Varying an antibody Fv against a NIPSNAP domain-containing protein

The target, a NIPSNAP domain-containing protein: MFYRRKHYIIKSSFIETFNDHFNNTNLPNQLKHGSRLVGRWMRDQKDGTTEVFAIWEYDHYEDYIAIETQIKNDRAHVARIKDWYELHGGRDHVLSEYILEVKNEALEDTVSK

The starting antibody Fv: VH: QVQLQESGPGLVKPSETLSLTCTVSGFSVNSYDLHWVRQAPGKGLEWLGVIEDDGVTIYNTPFTSRLTISVDTSKNQFSLKLSSVTAADTAVYYCARDDYGILVHWGQGTLVTVSS VL: EIVLTQSPDFQSVTPKEKVTITCRASQSVKKYLHWYQQKPDQSPKLLIKHASTLQSGIPSRFSGSGSGTDFTLTINSLEAEDAATYYCQQDDDYPWTFGQGTKLEIK

Structure prediction before any mutation:
């Protein structure tokens, strides 16, 4: 099993838009290509930002790499992502104003059996 | 303003490791896919590989055993290491940012010469 | 690996002429073909993306056409500053590849 955590700090005024994008675009695409979602959660940081993170599960690291390659080659999906950024002022604007931090971290399982 | 700048030694001895750093400004290194491309003197452009915004690396086939691309988010940099170099690795090395599959923003390039 | 073959390798041209450069892919790359200009001692500069879309800030005398395997870059009225080497590049599949280049010189 390979696990990764995708972690974000989001401007709280953008959180509904961000979560809608995940549920309508990113999640269906990830599932289509074989990723498995363990869960996705958010927590208000009480400073105008919201923490969001998701844990994804794969049989092996190699499966994760193959799936990410397939997603990058899914031109319809890439176009939907581009259109979403353009709708909200462009990628540079969204990443400077709304999606303030992004991390993708490998996780080690600590639970026996 | 988006900027990329390559840096590193201009001269590397055969069999050693070529190590380059790309310092970026105007964006975060972990928010975009970032590429290395090289050009041997008088020759065409050769794609070396990419590190994606999620840390996934994909390398051009001849380089899979010798090439490492990595990021340092604390310095807003990404780097290239190419091991076991020969004279055939003499080239101008470019870093570039990926905008939806398109290389719009390039560094100025740095010449690395492999010589005894 | 997708091989891109440009034609011609070299062309000596007169200002104000129409110039055509071709790029042929070894398999379909759909519209995922891009054109770059490179002047001596400079980094590549994007001209045309997705076969036919002019990049912002590029003069309208540049145009691109084609899809699948056969692509064309056209300079409708060559200017002296257009003397450079031109590359096609595909991002349809990894590894990304470039054409061998076409060098344009002014007579």
């Amino acid at each position: 099993m390979f696990y990764r955590r995708k972690h974000y700090i989001i401007k709280s005024s953008f959180i509904e838009t961000f979560n809608d994008h995940f549920n309508n675009t990113n999640l269906p695409n990830q599932l289509k290509h074989g990723s498995r979602l363990v869960g996705r959660w958010m927590r208000d940081q009480k400073d105008g930002t919201t923490e969001v993170f998701a844990i994804w599960e794969y049989d092996h690291y190699e499966d994760y790499i193959a799936i990410e390659t397939q997603i990058k080659n899914d031109r319809a999906h890439v176009a939907r992502i581009k259109d979403w950024y353009e709708l909200h002022g462009g990628r540079d604007h969204v990443l400077s104003e709304y999606i303030l931090e992004v991390k993708n971290e490998a996780l080690e399982d600590t639970v026996s059996k | 303003q988006v900027q990329l700048q390559e840096s590193g030694p201009g001269l590397v001895k055969p069999s050693e490791t070529l190590s380059l750093t790309c310092t970026v400004s105007g964006f975060s290194v972990n928010s975009y896919d970032l590429h290395w491309v090289r050009q041997a003197p008088g020759k065409g452009l050769e794609w070396l590989g990419v590190i994606e915004d999620d840390g996934v690396t994909i390398y051009n086939t001849p380089f899979t055993s010798r090439l490492t691309i990595s990021v340092d988010t604390s310095k807003n940099q990404f780097s290239l290491k190419l091991s076991s170099v020969t004279a055939a690795d003499t080239a101008v090395y470019y870093c570039a940012r990926d905008d939806y599959g398109i290389l719009v923003h390039w560094g100025q390039g740095t010449l690395v010469t492999v010589s005894s | 690996e997708i091989v891109l073959t440009q034609s011609p390798d070299f062309q000596s041209v007169t200002p104000k002429e129409k110039v055509t450069i071709t790029c042929r892919a070894s398999q379909s790359v759909k519209k995922y073909l891009h054109w770059y200009q490179q002047k001596p001692d400079q980094s590549p500069k994007l001209l045309i993306k997705h076969a036919s879309t002019l990049q912002s800030g590029i003069p309208s005398r540049f145009s691109g056409s084609g899809s699948g395997t056969d692509f064309t870059l056209t300079i409708n009225s060559l200017e002296a500053e257009d003397a450079a080497t031109y590359y096609c590049q595909q991002d349809d599949d990894y590894p990304w590849t470039f054409g061998q280049g076409t060098k344009l010189e002014i007579k």

The site is largely helical. Target residues Y64, I65, E68, T69, K72 and R75 offer a mix of charges and nonpolar surface, as do V78, I81, K82, Y85, R91, D92 and L95 further along the chain. A loop adds I99, and a strand adds V102 and N104.

Antibody residues are always marked heavy or light, and numbering is sequential along each chain shown. Every structure here is computed, and every gain, loss or tie is an estimate rather than a measurement. Each round starts from the best design so far and is compared with it.

1. Heavy S31T, in CDR-H1, is predicted to improve binding. The serine hydrogen bonds to target R91 through its backbone. Threonine keeps that bond and also rests against target L95 and V102, so its extra methyl group probably helps by covering nonpolar surface. The replacement is carried forward.

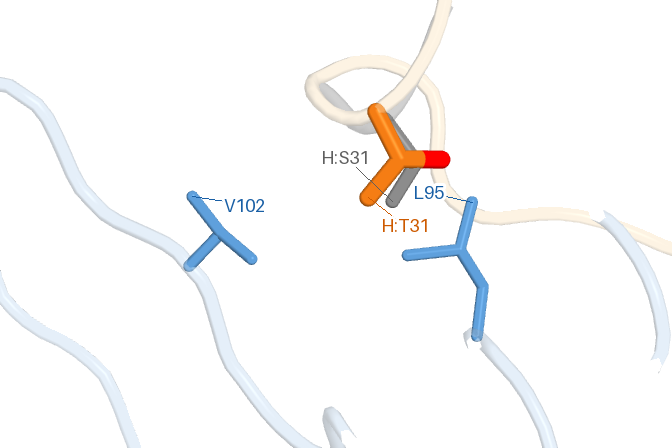
Heavy S31T beside target L95 and V102, with the old side chain in gray, the new one in orange and target residues in blue. Only one of the repeated predictions is pictured each time, with dashes for its possible hydrogen bonds; a bond that most other predictions lack is treated as absent in the text.

2. Light Y32T, in CDR-L1, is predicted to impair binding severely. The tyrosine lies against target R75, and with threonine there is no reliable model of the complex. An aromatic ring offers arginine a broad, flat face, which a short, branched side chain probably cannot match. The tyrosine stays.

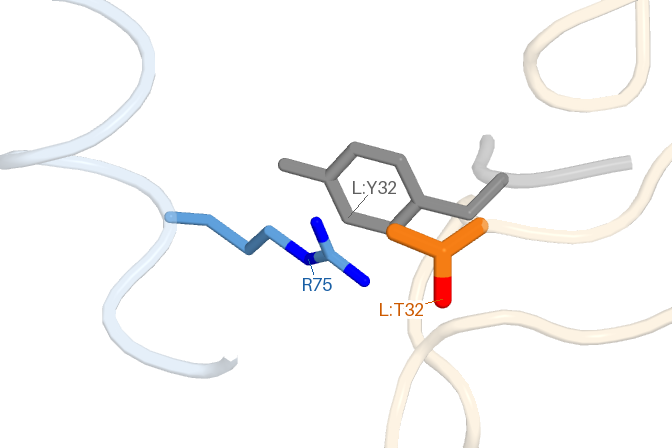
Light Y32T with target R75.

3. Heavy Y32E/R97N, spanning CDR-H1 and CDR-H3, is predicted to impair binding greatly and is dropped. Heavy Y32 sits against target R91 and L95 and hydrogen bonds to target D92, while heavy R97 forms a salt bridge with that same aspartate. The variant cannot be placed on the target with confidence. Removing a positive charge and adding a negative one near an aspartate is plausibly costly, but this round cannot divide the blame.

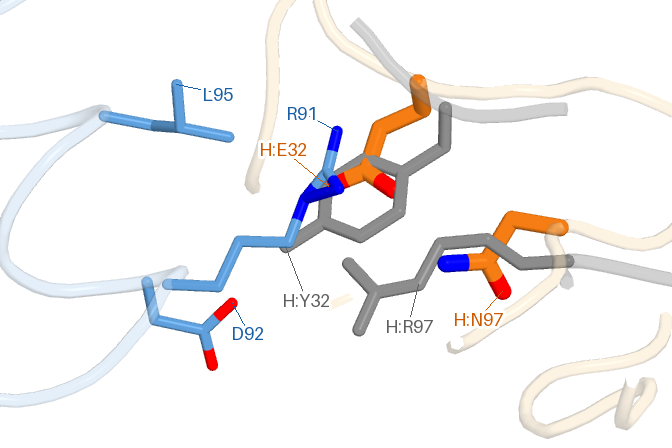
Heavy Y32E/R97N with target R91, D92 and L95.

4. In CDR-H2, heavy D54V is predicted to improve binding. The aspartate holds its negative charge close to that of target E68. Valine lies against the glutamate without that repulsion and keeps a backbone hydrogen bond to target N104. Relief from the like-charge pairing is the likely benefit, and the valine joins the best design so far.

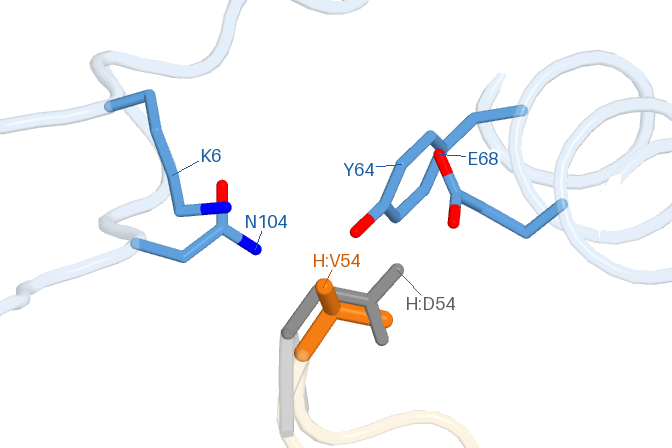
Heavy D54V among target K6, Y64, E68 and N104.

5. The pair heavy Y32F/light Y32F is predicted to impair binding. Both rings keep their packing, the heavy one on target R91 and L95 and the light one on target R75. Without its hydroxyl, however, heavy F32 cannot hydrogen bond to target D92. That is the most visible explanation, although a cost on the light chain cannot be excluded. Both tyrosines are retained.

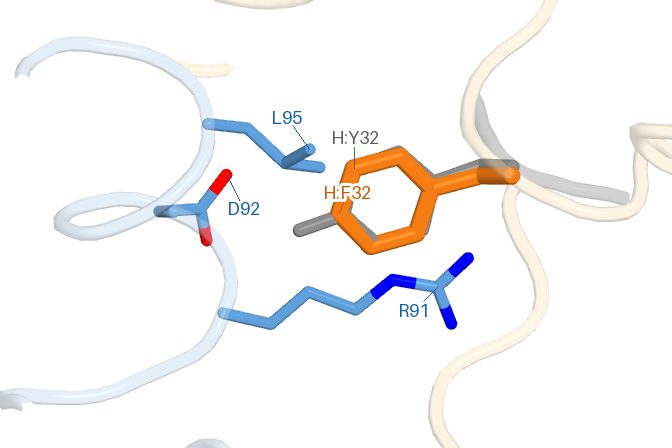
Heavy Y32F with target R91, D92 and L95.

6. Heavy Y100F, in CDR-H3, is predicted to leave binding about the same. The tyrosine contacts target K82, whereas phenylalanine reaches target V78, I81, Y85 and R91 as well. Neighboring heavy D99 also gains a salt bridge to target R91. The contacts do not explain why this wider footprint brings no advantage, and the replacement is not kept.

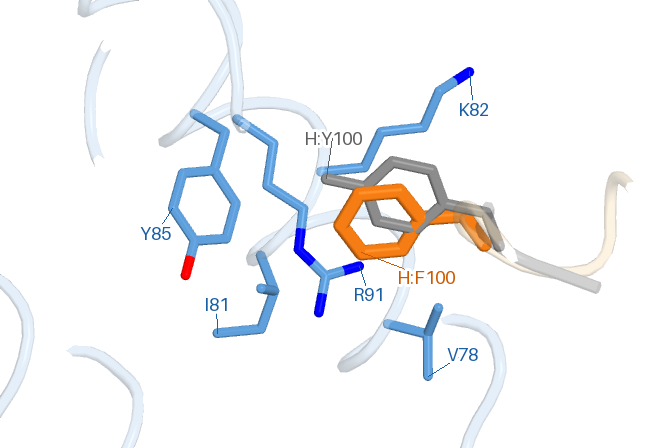
Heavy Y100F among target V78, I81, K82, Y85 and R91.

7. Light Y32N is predicted to impair binding sharply. Asparagine only grazes target R75, where the tyrosine makes steady contact. Elsewhere, heavy E52 comes close to the like charge of target E68, and heavy Y100 picks up target Y85 and R91. Taken with round 2, this suggests that a small polar side chain cannot stand in for the ring at light 32. The variant is set aside.

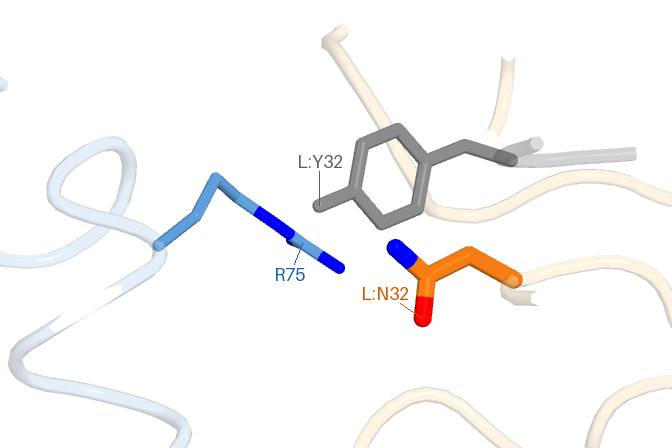
Light Y32N beside target R75.

8. Heavy V54H/R97N is predicted to impair binding by a wide margin and is discarded. The histidine packs against target Y64, E68 and K72, with backbone hydrogen bonds to target Y64 and N104. The asparagine, though, loses the arginine's salt bridge to target D92 and finds no lasting partner. New contacts elsewhere, including a salt bridge from heavy D99 to target R91, do not compensate. Heavy R97N is a natural suspect, since it also appears in round 3, but neither round isolates it.

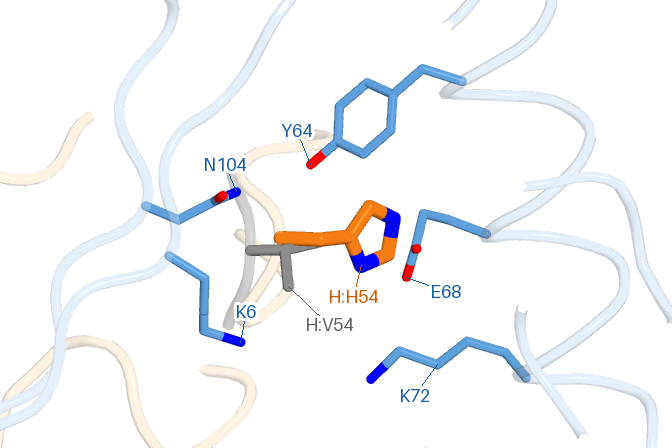
Heavy V54H among target K6, Y64, E68, K72 and N104.

9. Heavy D53G/Y100L is predicted to impair binding strongly. Heavy D53, in CDR-H2, forms salt bridges with target K72 and R91, and heavy Y100 leans on target K82. No dependable arrangement emerges for the variant, so its contacts are unknown. Glycine removes a charge and adds flexibility, while leucine removes a ring, and either could matter. Neither is kept.

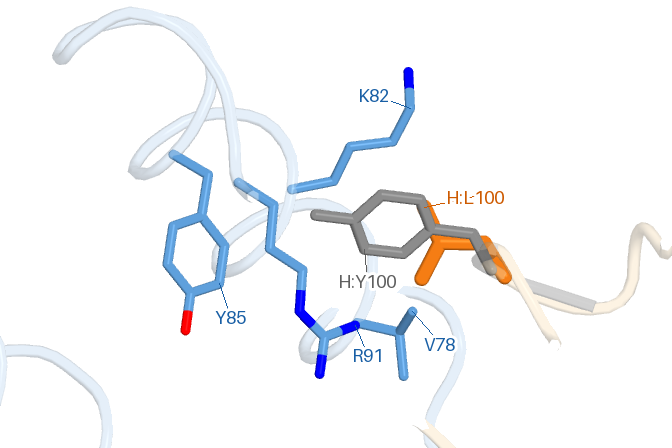
Heavy Y100L, with the variant laid onto the earlier design's pose, near target V78, K82, Y85 and R91.

10. Heavy E52Y, in CDR-H2, is predicted to improve binding. The glutamate packs against target K72 alone, while tyrosine spreads across target E68, T69 and K72. Packing also appears between heavy D33 and target K72, heavy V54 and target N104, and heavy Y100 and target V78. As in round 4, the surface around target E68 seems to prefer an uncharged side chain that can cover it. The tyrosine is carried forward.

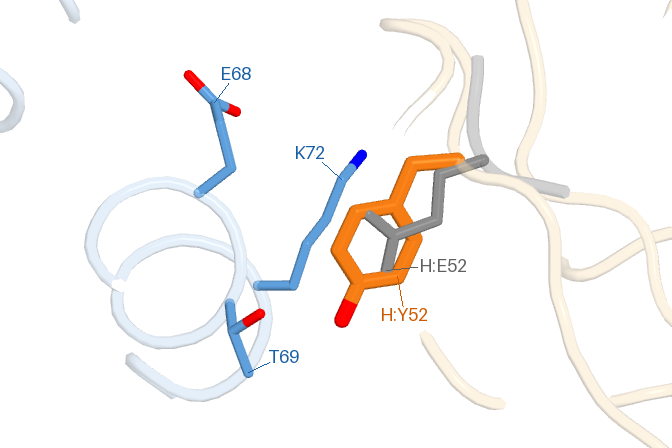
Heavy E52Y with target E68, T69 and K72.

11. Heavy T31V is predicted to impair binding. Valine has nearly the shape of threonine and makes the same contacts: a backbone hydrogen bond to target R91 and packing on target L95 and V102. The threonine hydroxyl may suit this partly polar setting better than a methyl does, but the contacts do not account for the difference. Threonine remains.

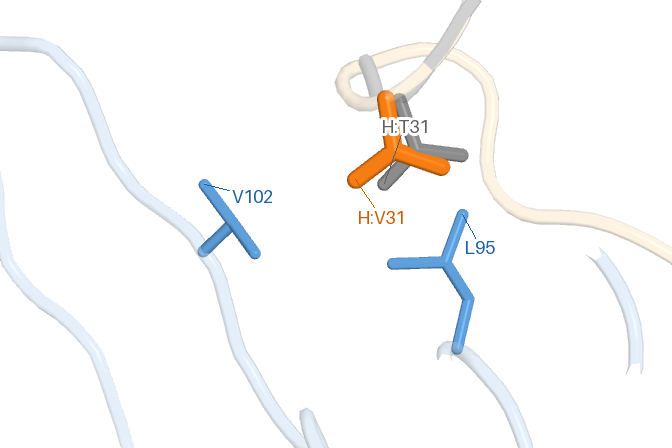
Heavy T31V beside target L95 and V102.

12. Heavy V56L, in CDR-H2, is predicted to impair binding greatly. Valine fits against target Y64, I65 and E68, and leucine loses the isoleucine. Heavy T31, D33 and Y52 also lose packing on target V102, K72 and E68, respectively, although light D92 gains a salt bridge and a backbone hydrogen bond to target R75. The longer, differently branched side chain appears to shift the fit of the wider interface, so being hydrophobic is probably not enough here. Valine stays.

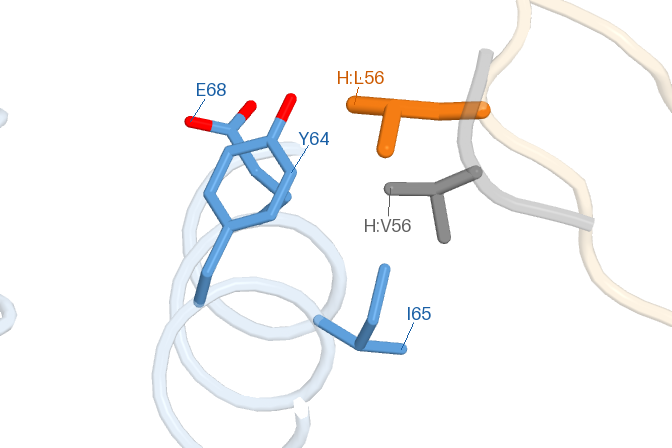
Heavy V56L with target Y64, I65 and E68.

13. Heavy S28R/G101L, in CDR-H1 and CDR-H3, is predicted to improve binding. Neither original residue has a persistent contact with the target. The arginine now reaches out to hydrogen bond with the backbone of target L95 and I99, and the leucine settles against target R75. These additions apparently outweigh the loss of heavy T31's packing on target V102 and of a backbone hydrogen bond from heavy V54 to target Y64. Both replacements are carried forward, with their separate contributions unknown.

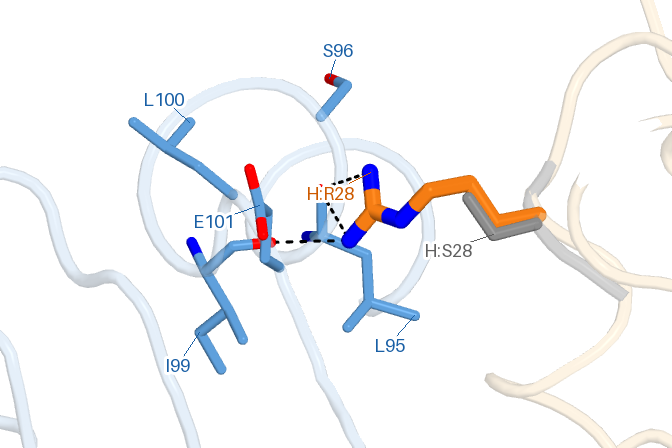
Heavy S28R near target L95, S96, I99, L100 and E101.

14. Heavy Y100F, made in this newer background, is predicted to have little effect on binding. The tyrosine by now contacts target V78, K82, Y85 and R91, and phenylalanine adds target I81. The tie agrees with round 6 and suggests that the hydroxyl contributes little on balance. The best design so far keeps its tyrosine.

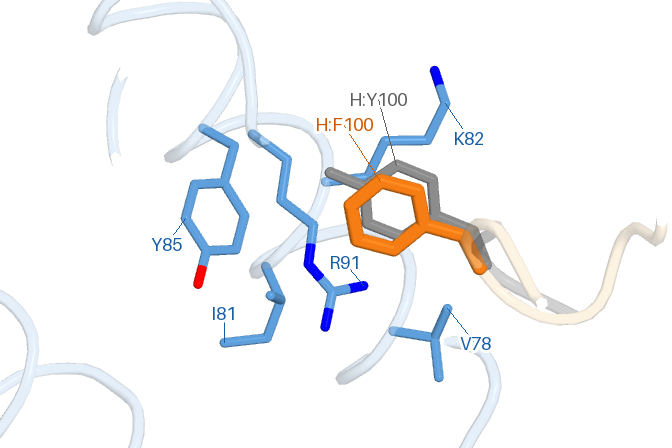
Heavy Y100F with target V78, I81, K82, Y85 and R91.

15. In CDR-H1, heavy F27K is predicted to impair binding severely and is not adopted. Phenylalanine only brushes target D92, and lysine makes fuller contact with it, so the interface offers no clear explanation. An aromatic residue here often supports the fold of CDR-H1, and losing that support could unsettle the loop.

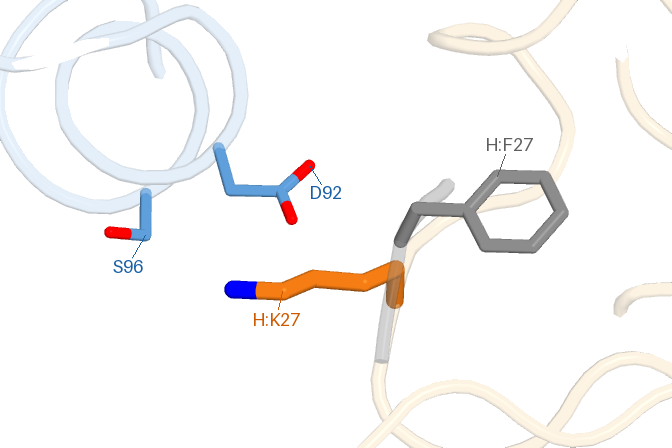
Heavy F27K near target D92 and S96.

16. Heavy N30L/Y100M is predicted to impair binding steeply. The asparagine, in CDR-H1, hydrogen bonds to the backbone of target V102, which leucine scarcely reaches and cannot bond to with its side chain. Methionine covers much the same patch as the tyrosine, gaining target I81 and losing target R91. The missing hydrogen bond, the missing ring or both may be responsible, and the pair is dropped.

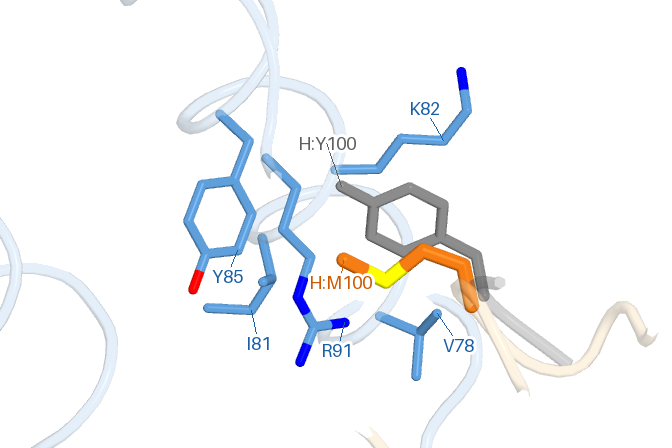
Heavy Y100M among target V78, I81, K82, Y85 and R91.

17. Heavy Y32G is predicted to impair binding greatly. Glycine gives up the tyrosine's packing on target R91 and L95 along with its hydrogen bond to target D92. Heavy R97 also ends up near the like charge of target R91, heavy V54 loses its packing on target N104, and heavy I58 meets target T69. The ring probably both grips the target and helps position its neighbors, and it is retained.

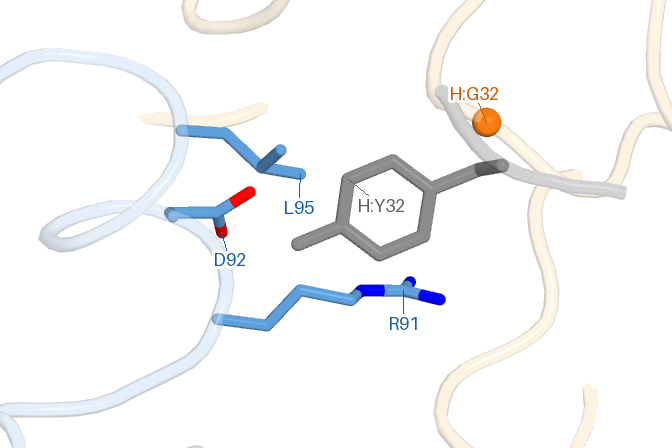
Heavy Y32G with target R91, D92 and L95.

18. Heavy Y32P is predicted to impair binding by a large margin. Proline keeps none of the tyrosine's contacts, and heavy R28 and N30 lose their hydrogen bonds to the target backbone, which suggests that its rigid ring distorts CDR-H1. New contacts, such as a salt bridge from heavy D33 to target R91, do not make up the difference. The replacement is not kept.

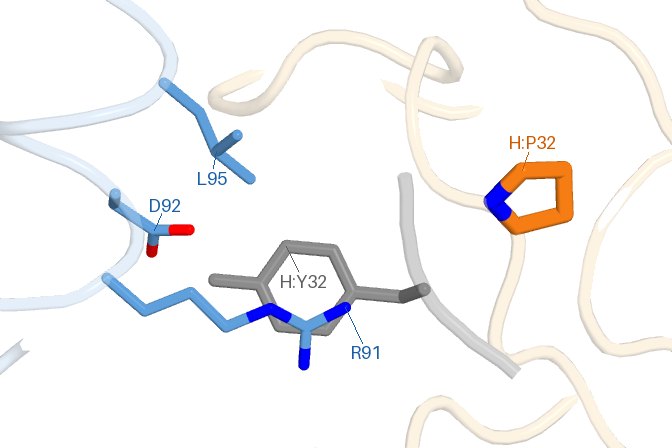
Heavy Y32P beside target R91, D92 and L95.

The best design overall is the one from round 13, which carries heavy S28R/S31T/E52Y/D54V/G101L and an unchanged light chain. It is predicted to bind far better than the starting Fv, and its interface is modelled with confidence.

Its sequence: VH: QVQLQESGPGLVKPSETLSLTCTVSGFRVNTYDLHWVRQAPGKGLEWLGVIYDVGVTIYNTPFTSRLTISVDTSKNQFSLKLSSVTAADTAVYYCARDDYLILVHWGQGTLVTVSS VL: EIVLTQSPDFQSVTPKEKVTITCRASQSVKKYLHWYQQKPDQSPKLLIKHASTLQSGIPSRFSGSGSGTDFTLTINSLEAEDAATYYCQQDDDYPWTFGQGTKLEIK

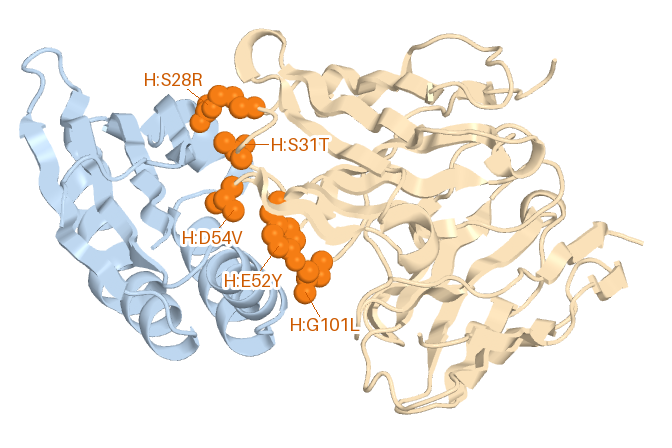
The whole final complex, with the target in pale blue, the antibody in pale orange and the side chains that differ from the start as orange spheres.

Around target R91, D92 and L95, the predictions favor tyrosine at heavy 32, where it supplies both packing and a hydrogen bond, and threonine over serine or valine at heavy 31. They also favor designs with heavy R97 to pair with target D92, and with heavy R28 and N30 to hydrogen bond to the target backbone, although the evidence for these comes from paired replacements. Heavy F27 is preferred to lysine despite its slight contact.

Around target E68, the preference is for uncharged side chains that fit closely: tyrosine at heavy 52 and valine at heavy 54 and 56. Acidic residues have their place opposite positive charges, with heavy D33 and D53 facing target K72 and light D91 facing target R75. That arginine also appears to want an aromatic ring at light 32, and heavy L101 adds packing against it. At heavy 100, over target V78, K82 and Y85, tyrosine and phenylalanine serve about equally.

The predictions argue against acidic residues at heavy 52 and 54, leucine at heavy 56, small polar residues at light 32, and glycine or proline at heavy 32. They also caution against judging a replacement by its added contacts alone: the favored designs extend their packing while keeping the aromatic contacts and complementary charges at the heart of the site.